# Tuning a nanobody against coproporphyrinogen III oxidase

The target is coproporphyrinogen III oxidase from Fusobacterium: MLIHCFKILGEKNEIYIEDNIILYIRETLKWIDTYNDEKLLQLNKGINYYGITYLDAKGIIHLKKILLGWKKLFQKAPSYFRLTGLFCFNINKREKIPYLKQELLSQLDSLINLCETAIKQNKIIYHGGI

The starting nanobody, numbered sequentially along its chain: QVQLVESGGGLVQPGGSLRLSCAASGSISRINSRGWYRQAPGKQRELVAHISSRGYTYYADSVKGRFTISRDNAKNTVYLQMNSLKPEDTAVYYCNERPGSAIPEDPAYASKYGSWGQGTQVTVSS

Computed backbone of the complex, before any changes:
């Protein structure tokens, strides 16, 4: 299983988000101005799926707002439901990934909380892709 | 590579209890889930219980209220407490470990992305 890592730059504590969740919200993540480098010189849009992404204060605020929006939508889901994943050519269908709502919400909350901490401290968030 | 060691199976009378254990070792993902599946003779393997690394649980309808899955992350061990056992619970019980939090009711998914133990026999004689 593929996992995305997030942390506040310079700190050891990491949080993890499953790739299936990142993929589901991926189009909305492309709205965020981000950076490819730690010195914030190489502008990008959204996260680097196969690489490292850095978010400054404005990017972190934007990410938090997007995640809160998704949290509100997922809170309306049944306690057990399926996310639509990537198209699987071997079965000619999109993968349906069954989750408990609370597990998905807990992962989103961990990233929202990281964003809140980074905003309060005026620090950079590091993202490690798959 | 994750290695799984099951224990606790046996023969019990209807209405009895058993506690299964499954210890895991090796390269365990930071987000992982554990499950118990069972396979009766002539039947397909089926999901019995699931627990995420964060402790969220799911049970097959046939065992709700009678079985409880739990985990001890410090020991990398999951347990299945089986109460009010019925002859229909007779099966080989397999534990499963896989990265991620998905709850695959289809055991083919659990096989593709996870590891299995060798199984432990539970027999409930009428």
């Amino acid at each position: 299983m593929l996992i995305h890592c997030f942390k506040i730059l310079g700190e050891k504590n990491e949080i993890y988000i499953e790739d299936n969740i990142i993929l589901y919200i991926r189009e909305t993540l492309k709205w965020i101005d981000t950076y490819n480098d730690e010195k914030l010189l190489q502008l990008n849009k959204g996260i680097n799926y196969y690489g490292i992404t850095y978010l400054d204060a404005k990017g972190i605020i934007h990410l938090k707002k997007i995640l809160l929006g998704w949290k509100k939508l997922f809170q309306k889901a049944p306690s057990y439901f399926r996310l639509t994943g990537l198209f699987c050519f071997n079965i000619n269908k999109r993968e349906k990934i069954p989750y408990l709502k609370q597990e998905l919400l807990s992962q989103l909350d961990s990233l929202i909380n990281l964003c809140e901490t980074a905003i309060k401290q005026n620090k950079i968030i590091y993202h490690g892709g798959i | 590579q994750v290695q799984l060691v099951e224990s606790g199976g046996g023969l019990v009378q209807p209405g009895g209890s058993l506690r299964l254990s499954c210890a895991a070792s090796g390269s365990i993902s930071r987000i992982n889930s554990r499950g118990w599946y069972r396979q009766a003779p002539g039947k397909q393997r089926e999901l019995v219980a699931h627990i995420s690394s964060r402790g969220y649980t799911y049970y097959a309808d046939s065992v709700k209220g009678r079985f409880t899955i739990s985990r001890d992350n410090a020991k990398n061990t999951v347990y299945l407490q089986m109460n009010s056992l019925k002859p229909e619970d007779t099966a080989v019980y397999y534990c499963n470990e896989r990265p991620g939090s998905a709850i695959p009711e289809d055991p083919a998914y659990a096989s593709k992305y996870g590891s299995w133990g060798q199984g432990t026999q539970v027999t409930v004689s009428s």

All structures and all effects of sequence changes described here are computer predictions, not measurements.

## Round 1: P99Q

P99Q leaves computed binding essentially unchanged. Pro99, in the binder's CDR3, rests against target Met1. Glutamine keeps that contact and adds a hydrogen bond to the Met1 backbone, but a bond to a chain end, which is often mobile, may be worth little. The starting design remains the template for the next change.

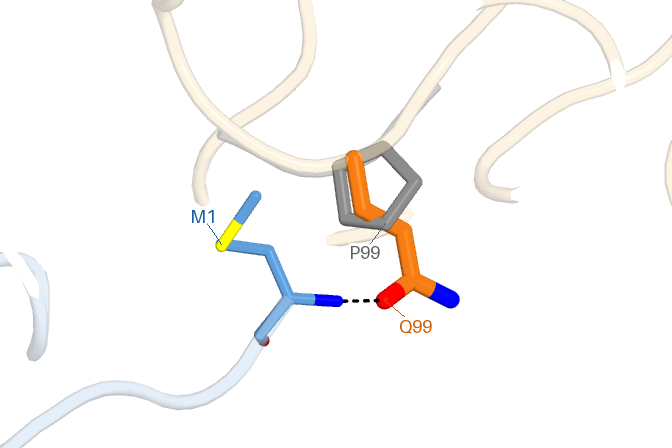
P99Q beside target Met1, with the old side chain gray, the new one orange and target residues blue. These views use one predicted model apiece and draw its polar contacts as dashes; the discussion ignores those that don't recur across predictions.

## Round 2: G100L/I103V

Together, G100L/I103V are predicted to destabilize the complex. In CDR3, Gly100 only grazes target Met1 and Glu18, while Ile103 packs against target Tyr80 and Leu100 and forms a backbone hydrogen bond with Pro98. The variant cannot be placed reliably. Replacing glycine adds bulk and restricts the backbone, but this round cannot separate the two changes, and neither is kept.

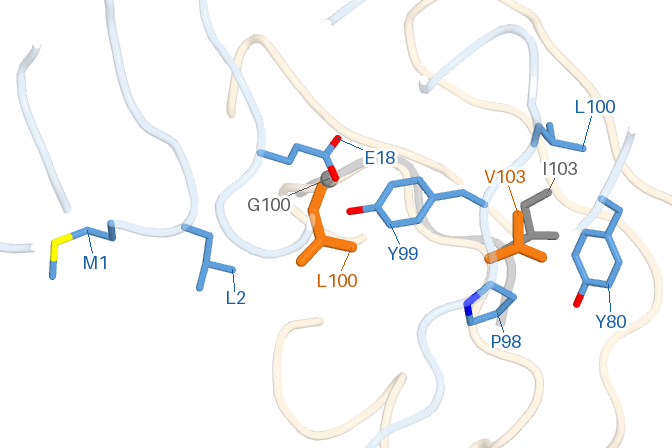
G100L/I103V with target Met1, Glu18, Tyr80, Pro98 and Leu100.

## Round 3: R54D

With R54D, computed binding goes down. Arg54 in CDR2 lies along a target helix, touching Ser106 and Gln107 and forming a salt bridge with Glu103. Aspartate is shorter and oppositely charged, so it probably loses that packing and repels the glutamate. Its binding arrangement is uncertain, and arginine stays.

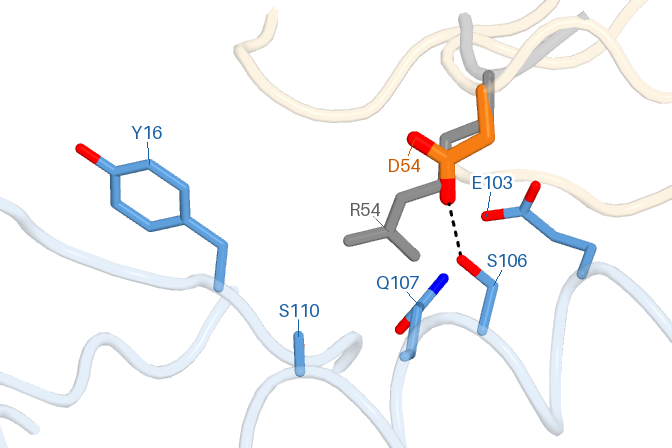
R54D near target Glu103, Ser106 and Gln107.

## Round 4: S33A/Y56F

The S33A/Y56F variant is predicted to bind more tightly. Position 33 in CDR1 makes no lasting target contact as serine or alanine. In CDR2, Phe56 covers target Gln102, Glu103 and Ser106 just as tyrosine does, suggesting that the hydroxyl is dispensable.

CDR3 contacts also shift. Binder Tyr113 gains a hydrogen bond to target Glu95, Ala102 takes over from Ser101 in packing on target Tyr99, and Ser101 loses its hydrogen bond to target Glu103. Neither change can be credited alone, and both enter the template.

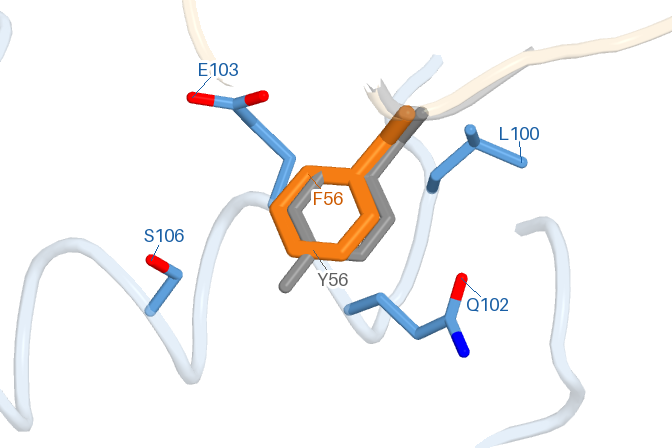
Y56F with target Gln102, Glu103 and Ser106.

## Round 5: S52D/Y113M

S52D/Y113M is predicted to diminish binding sharply. Ser52 in CDR2 hydrogen-bonds to target Glu103, and Tyr113 in CDR3 to target Glu95. Aspartate would bring a negative charge up to the first glutamate, while methionine has no hydroxyl to offer the second. Either could explain why no convincing complex emerges. The template is unchanged.

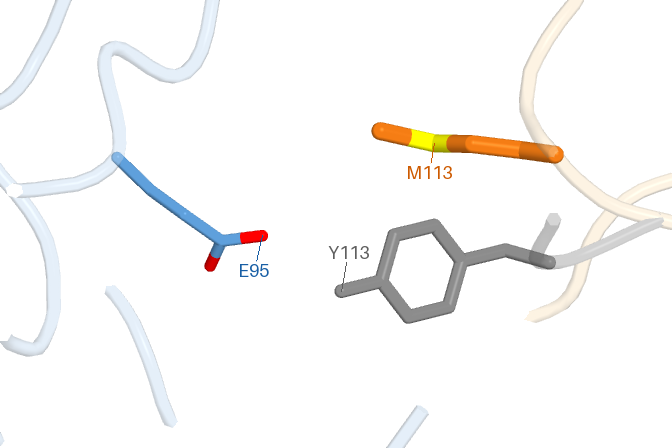
Y113M near target Glu95, with the variant laid onto the earlier design's pose.

## Round 6: F56K

Computed binding falls steeply with F56K. The binder's Phe56 ring lies across target Gln102, Glu103 and Ser106, whereas the lysine variant has no dependable placement. A positive charge might seem suited to Glu103, but a thin, flexible chain apparently cannot replace a broad aromatic face. Phenylalanine is retained.

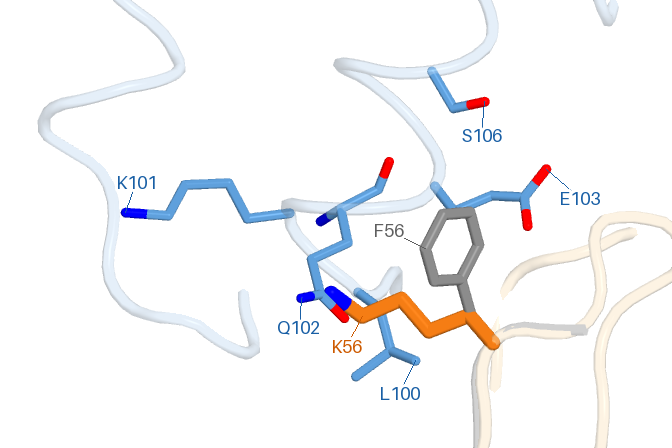
F56K near target Gln102, Glu103 and Ser106, with the variant laid onto the earlier design's pose.

## Round 7: I103T

I103T is predicted to destabilize the complex severely. Binder Ile103 nestles against target Tyr80 and Leu100, its backbone bonded to Pro98. Threonine is similarly branched but smaller and polar, and burying its hydroxyl against these hydrophobic neighbors is likely costly. The docking becomes uncertain, and the change is dropped.

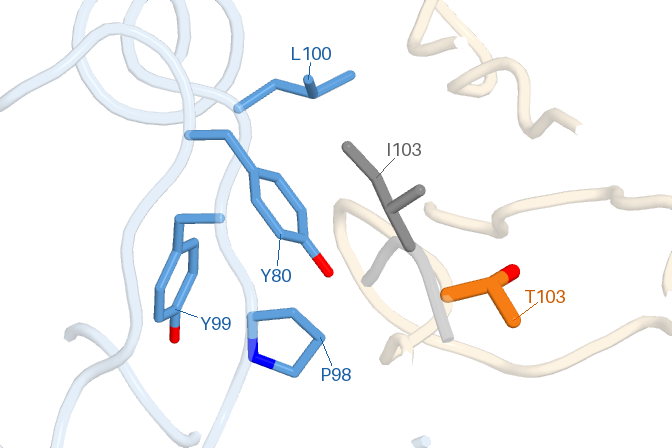
I103T with target Tyr80, Pro98 and Leu100.

## Round 8: A102M/I103Y

The pair A102M/I103Y is predicted to bind far more weakly. In CDR3, Ala102 sits against target Tyr99, next to the packing of Ile103 on target Tyr80 and Leu100. Both replacements are larger, and the variant finds no clear fit. Crowding is a plausible cause, though it could arise at either position. Neither change carries forward.

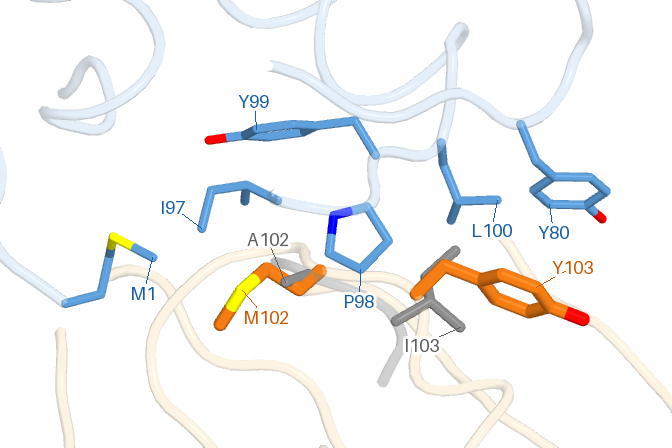
A102M/I103Y with target Tyr80, Pro98, Tyr99 and Leu100.

## Round 9: I103W

I103W sends computed binding far down. Tryptophan is hydrophobic, like the binder isoleucine it replaces beside target Tyr80 and Leu100, yet it yields no trustworthy structure. Its large rings probably keep the loop from coming close enough for the backbone bond to target Pro98. The template keeps isoleucine.

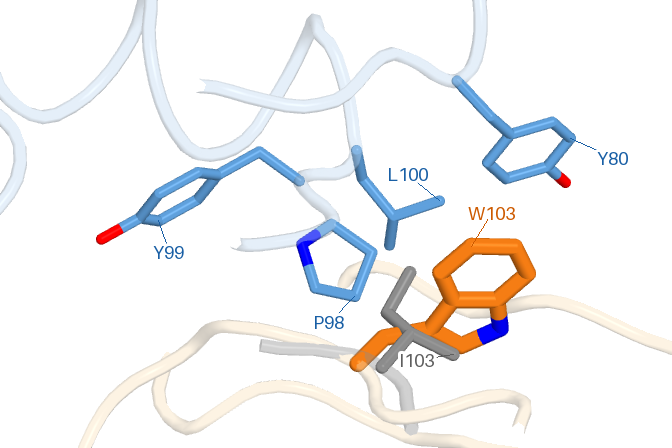
I103W with target Tyr80, Pro98 and Leu100.

## Round 10: I103V

On its own, I103V is predicted to boost binding. Binder Val103 preserves the packing on target Tyr80 and Leu100 and the backbone bond to Pro98, and its backbone gains a hydrogen bond to Tyr80. Being one carbon smaller may let the loop settle closer. Valine joins the template.

Threonine has nearly the same shape, so its poor showing points to polarity. G100L also becomes the likelier cause of the loss in round 2, although the template has since changed.

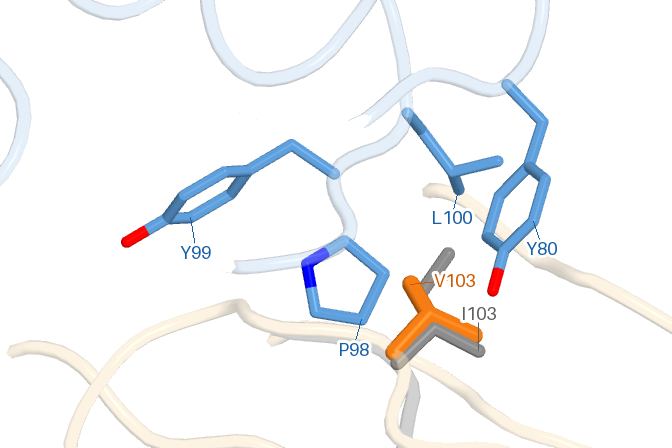
I103V with target Tyr80, Pro98 and Leu100.

## Round 11: E105Q

E105Q is predicted to stabilize the complex. Glu105 in CDR3 forms a salt bridge with target Arg82 in the starting design, but in the current template it only packs on target Tyr80. Glutamine makes even less contact there, while binder Ile31 gains packing on target Ile17. These contacts do not clearly explain the gain, though shedding a negative charge may help near a glutamate-rich site. The change is adopted.

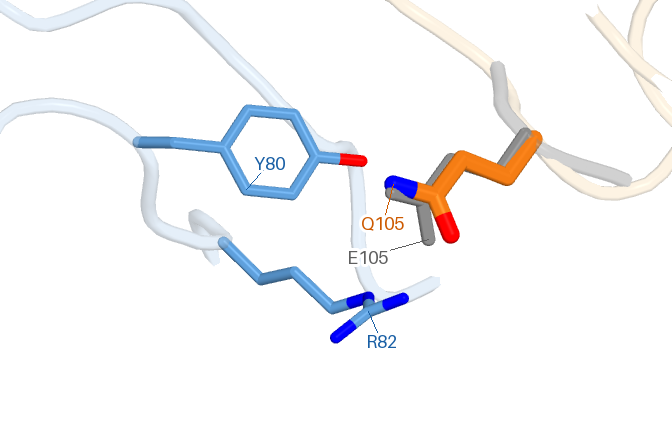
E105Q near target Tyr80 and Arg82.

## Round 12: F56Y/S101Y

F56Y/S101Y brings a large drop in computed binding. The first change restores the hydroxyl on the CDR2 ring facing the target helix. The second replaces Ser101 in CDR3, which packs on target Glu103 and hydrogen-bonds to Glu18 through both side chain and backbone. The variant's position is unresolved. Since the starting design accommodates Tyr56, the bulk of Tyr101 is the stronger suspect, though it is not tested alone. Both changes are set aside.

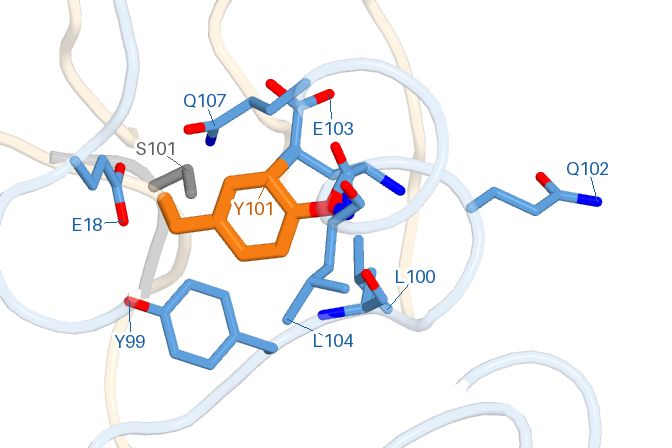
S101Y with target Glu18, Tyr99 and Glu103.

## Round 13: A102I

The A102I variant is predicted to bind much more weakly. Binder Ala102 now only brushes target Ile97, Pro98 and Tyr99, yet isoleucine leaves the complex poorly defined. Light contact need not mean spare room: a branched side chain may dislodge neighboring Ser101 and Val103 in the binder. Alanine remains.

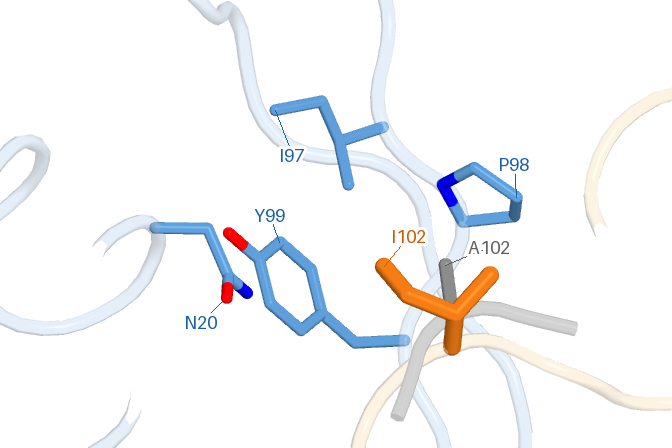
A102I with target Ile97, Pro98 and Tyr99.

## Round 14: R30L

R30L is predicted to diminish binding. Arg30 in CDR1 both packs on and hydrogen-bonds to target Tyr16. Leucine makes no persistent target contact, and binder Ile31 loses its hold on target Ile17. Arginine's reach and polar tip seem to help secure this loop, so the template keeps it.

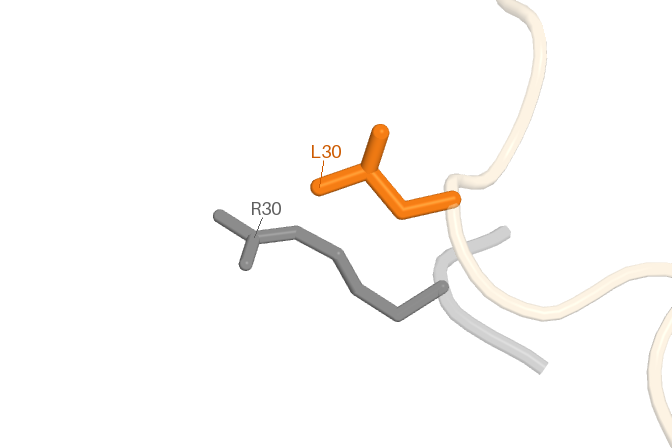
R30L, with the old binder laid onto the new pose and no target residue close enough to draw.

## Round 15: Y113W

Y113W makes no appreciable difference to computed binding. Tyr113 in CDR3 packs on and hydrogen-bonds to target Glu95, whereas tryptophan merely skims target Met1. Binder Lys112 also loses its salt bridge to Glu95. The contacts do not explain why these losses cost so little, but the result suggests that Glu95 is a secondary attachment. Tyrosine stays.

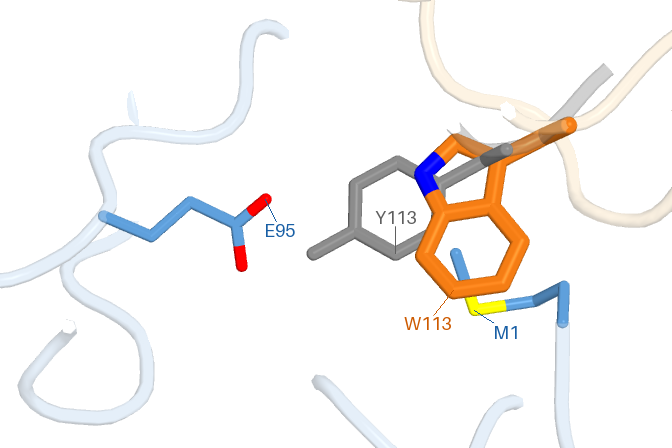
Y113W with target Met1 and Glu95.

## The resulting design

The best design overall comes from round 11 and carries S33A/Y56F/I103V/E105Q. It is predicted to bind much more tightly than the starting nanobody, with a confidently modelled interface.

Its sequence is: QVQLVESGGGLVQPGGSLRLSCAASGSISRINARGWYRQAPGKQRELVAHISSRGFTYYADSVKGRFTISRDNAKNTVYLQMNSLKPEDTAVYYCNERPGSAVPQDPAYASKYGSWGQGTQVTVSS

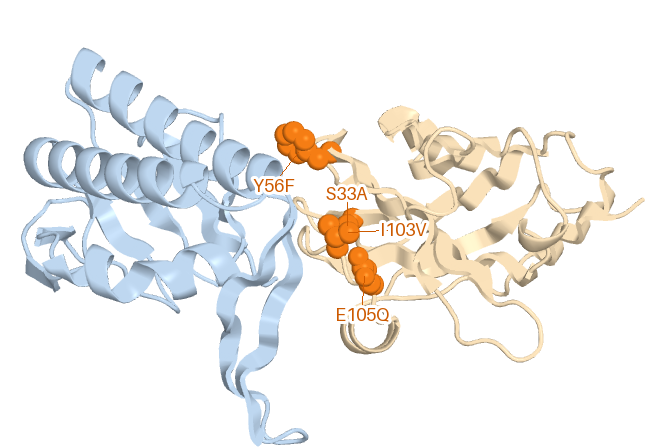
The whole final complex, with the target pale blue, the binder pale orange and side chains that differ from the start as orange spheres.

## What this target wants from a binder

The predictions favor a compact CDR3 against the target's strands. Binder position 103 does best with valine, small and hydrophobic, packed on target Tyr80 and Leu100 with its backbone bonded to Pro98. Polar or aromatic replacements fare badly. Gly100, Ser101 and Ala102 are best left small, with Ser101 bonding to target Glu18, although only position 102 is tested alone. Neutral glutamine is preferred to glutamate at binder position 105.

Along the target helix, the predictions favor an aromatic ring at binder position 56, arginine at 54, and Ser52 as a partner for target Glu103. Avoid lysine at 56 and acidic side chains facing that glutamate. Binder Tyr58 adds packing on target Tyr80 and Leu100, but is never varied.

In CDR1, binder Arg30 and Ile31 hold the target strand around Tyr16, and position 30 appears to need a long side chain that can hydrogen-bond. The contacts of binder Tyr109, Lys112 and Tyr113 with target Glu95 look more negotiable.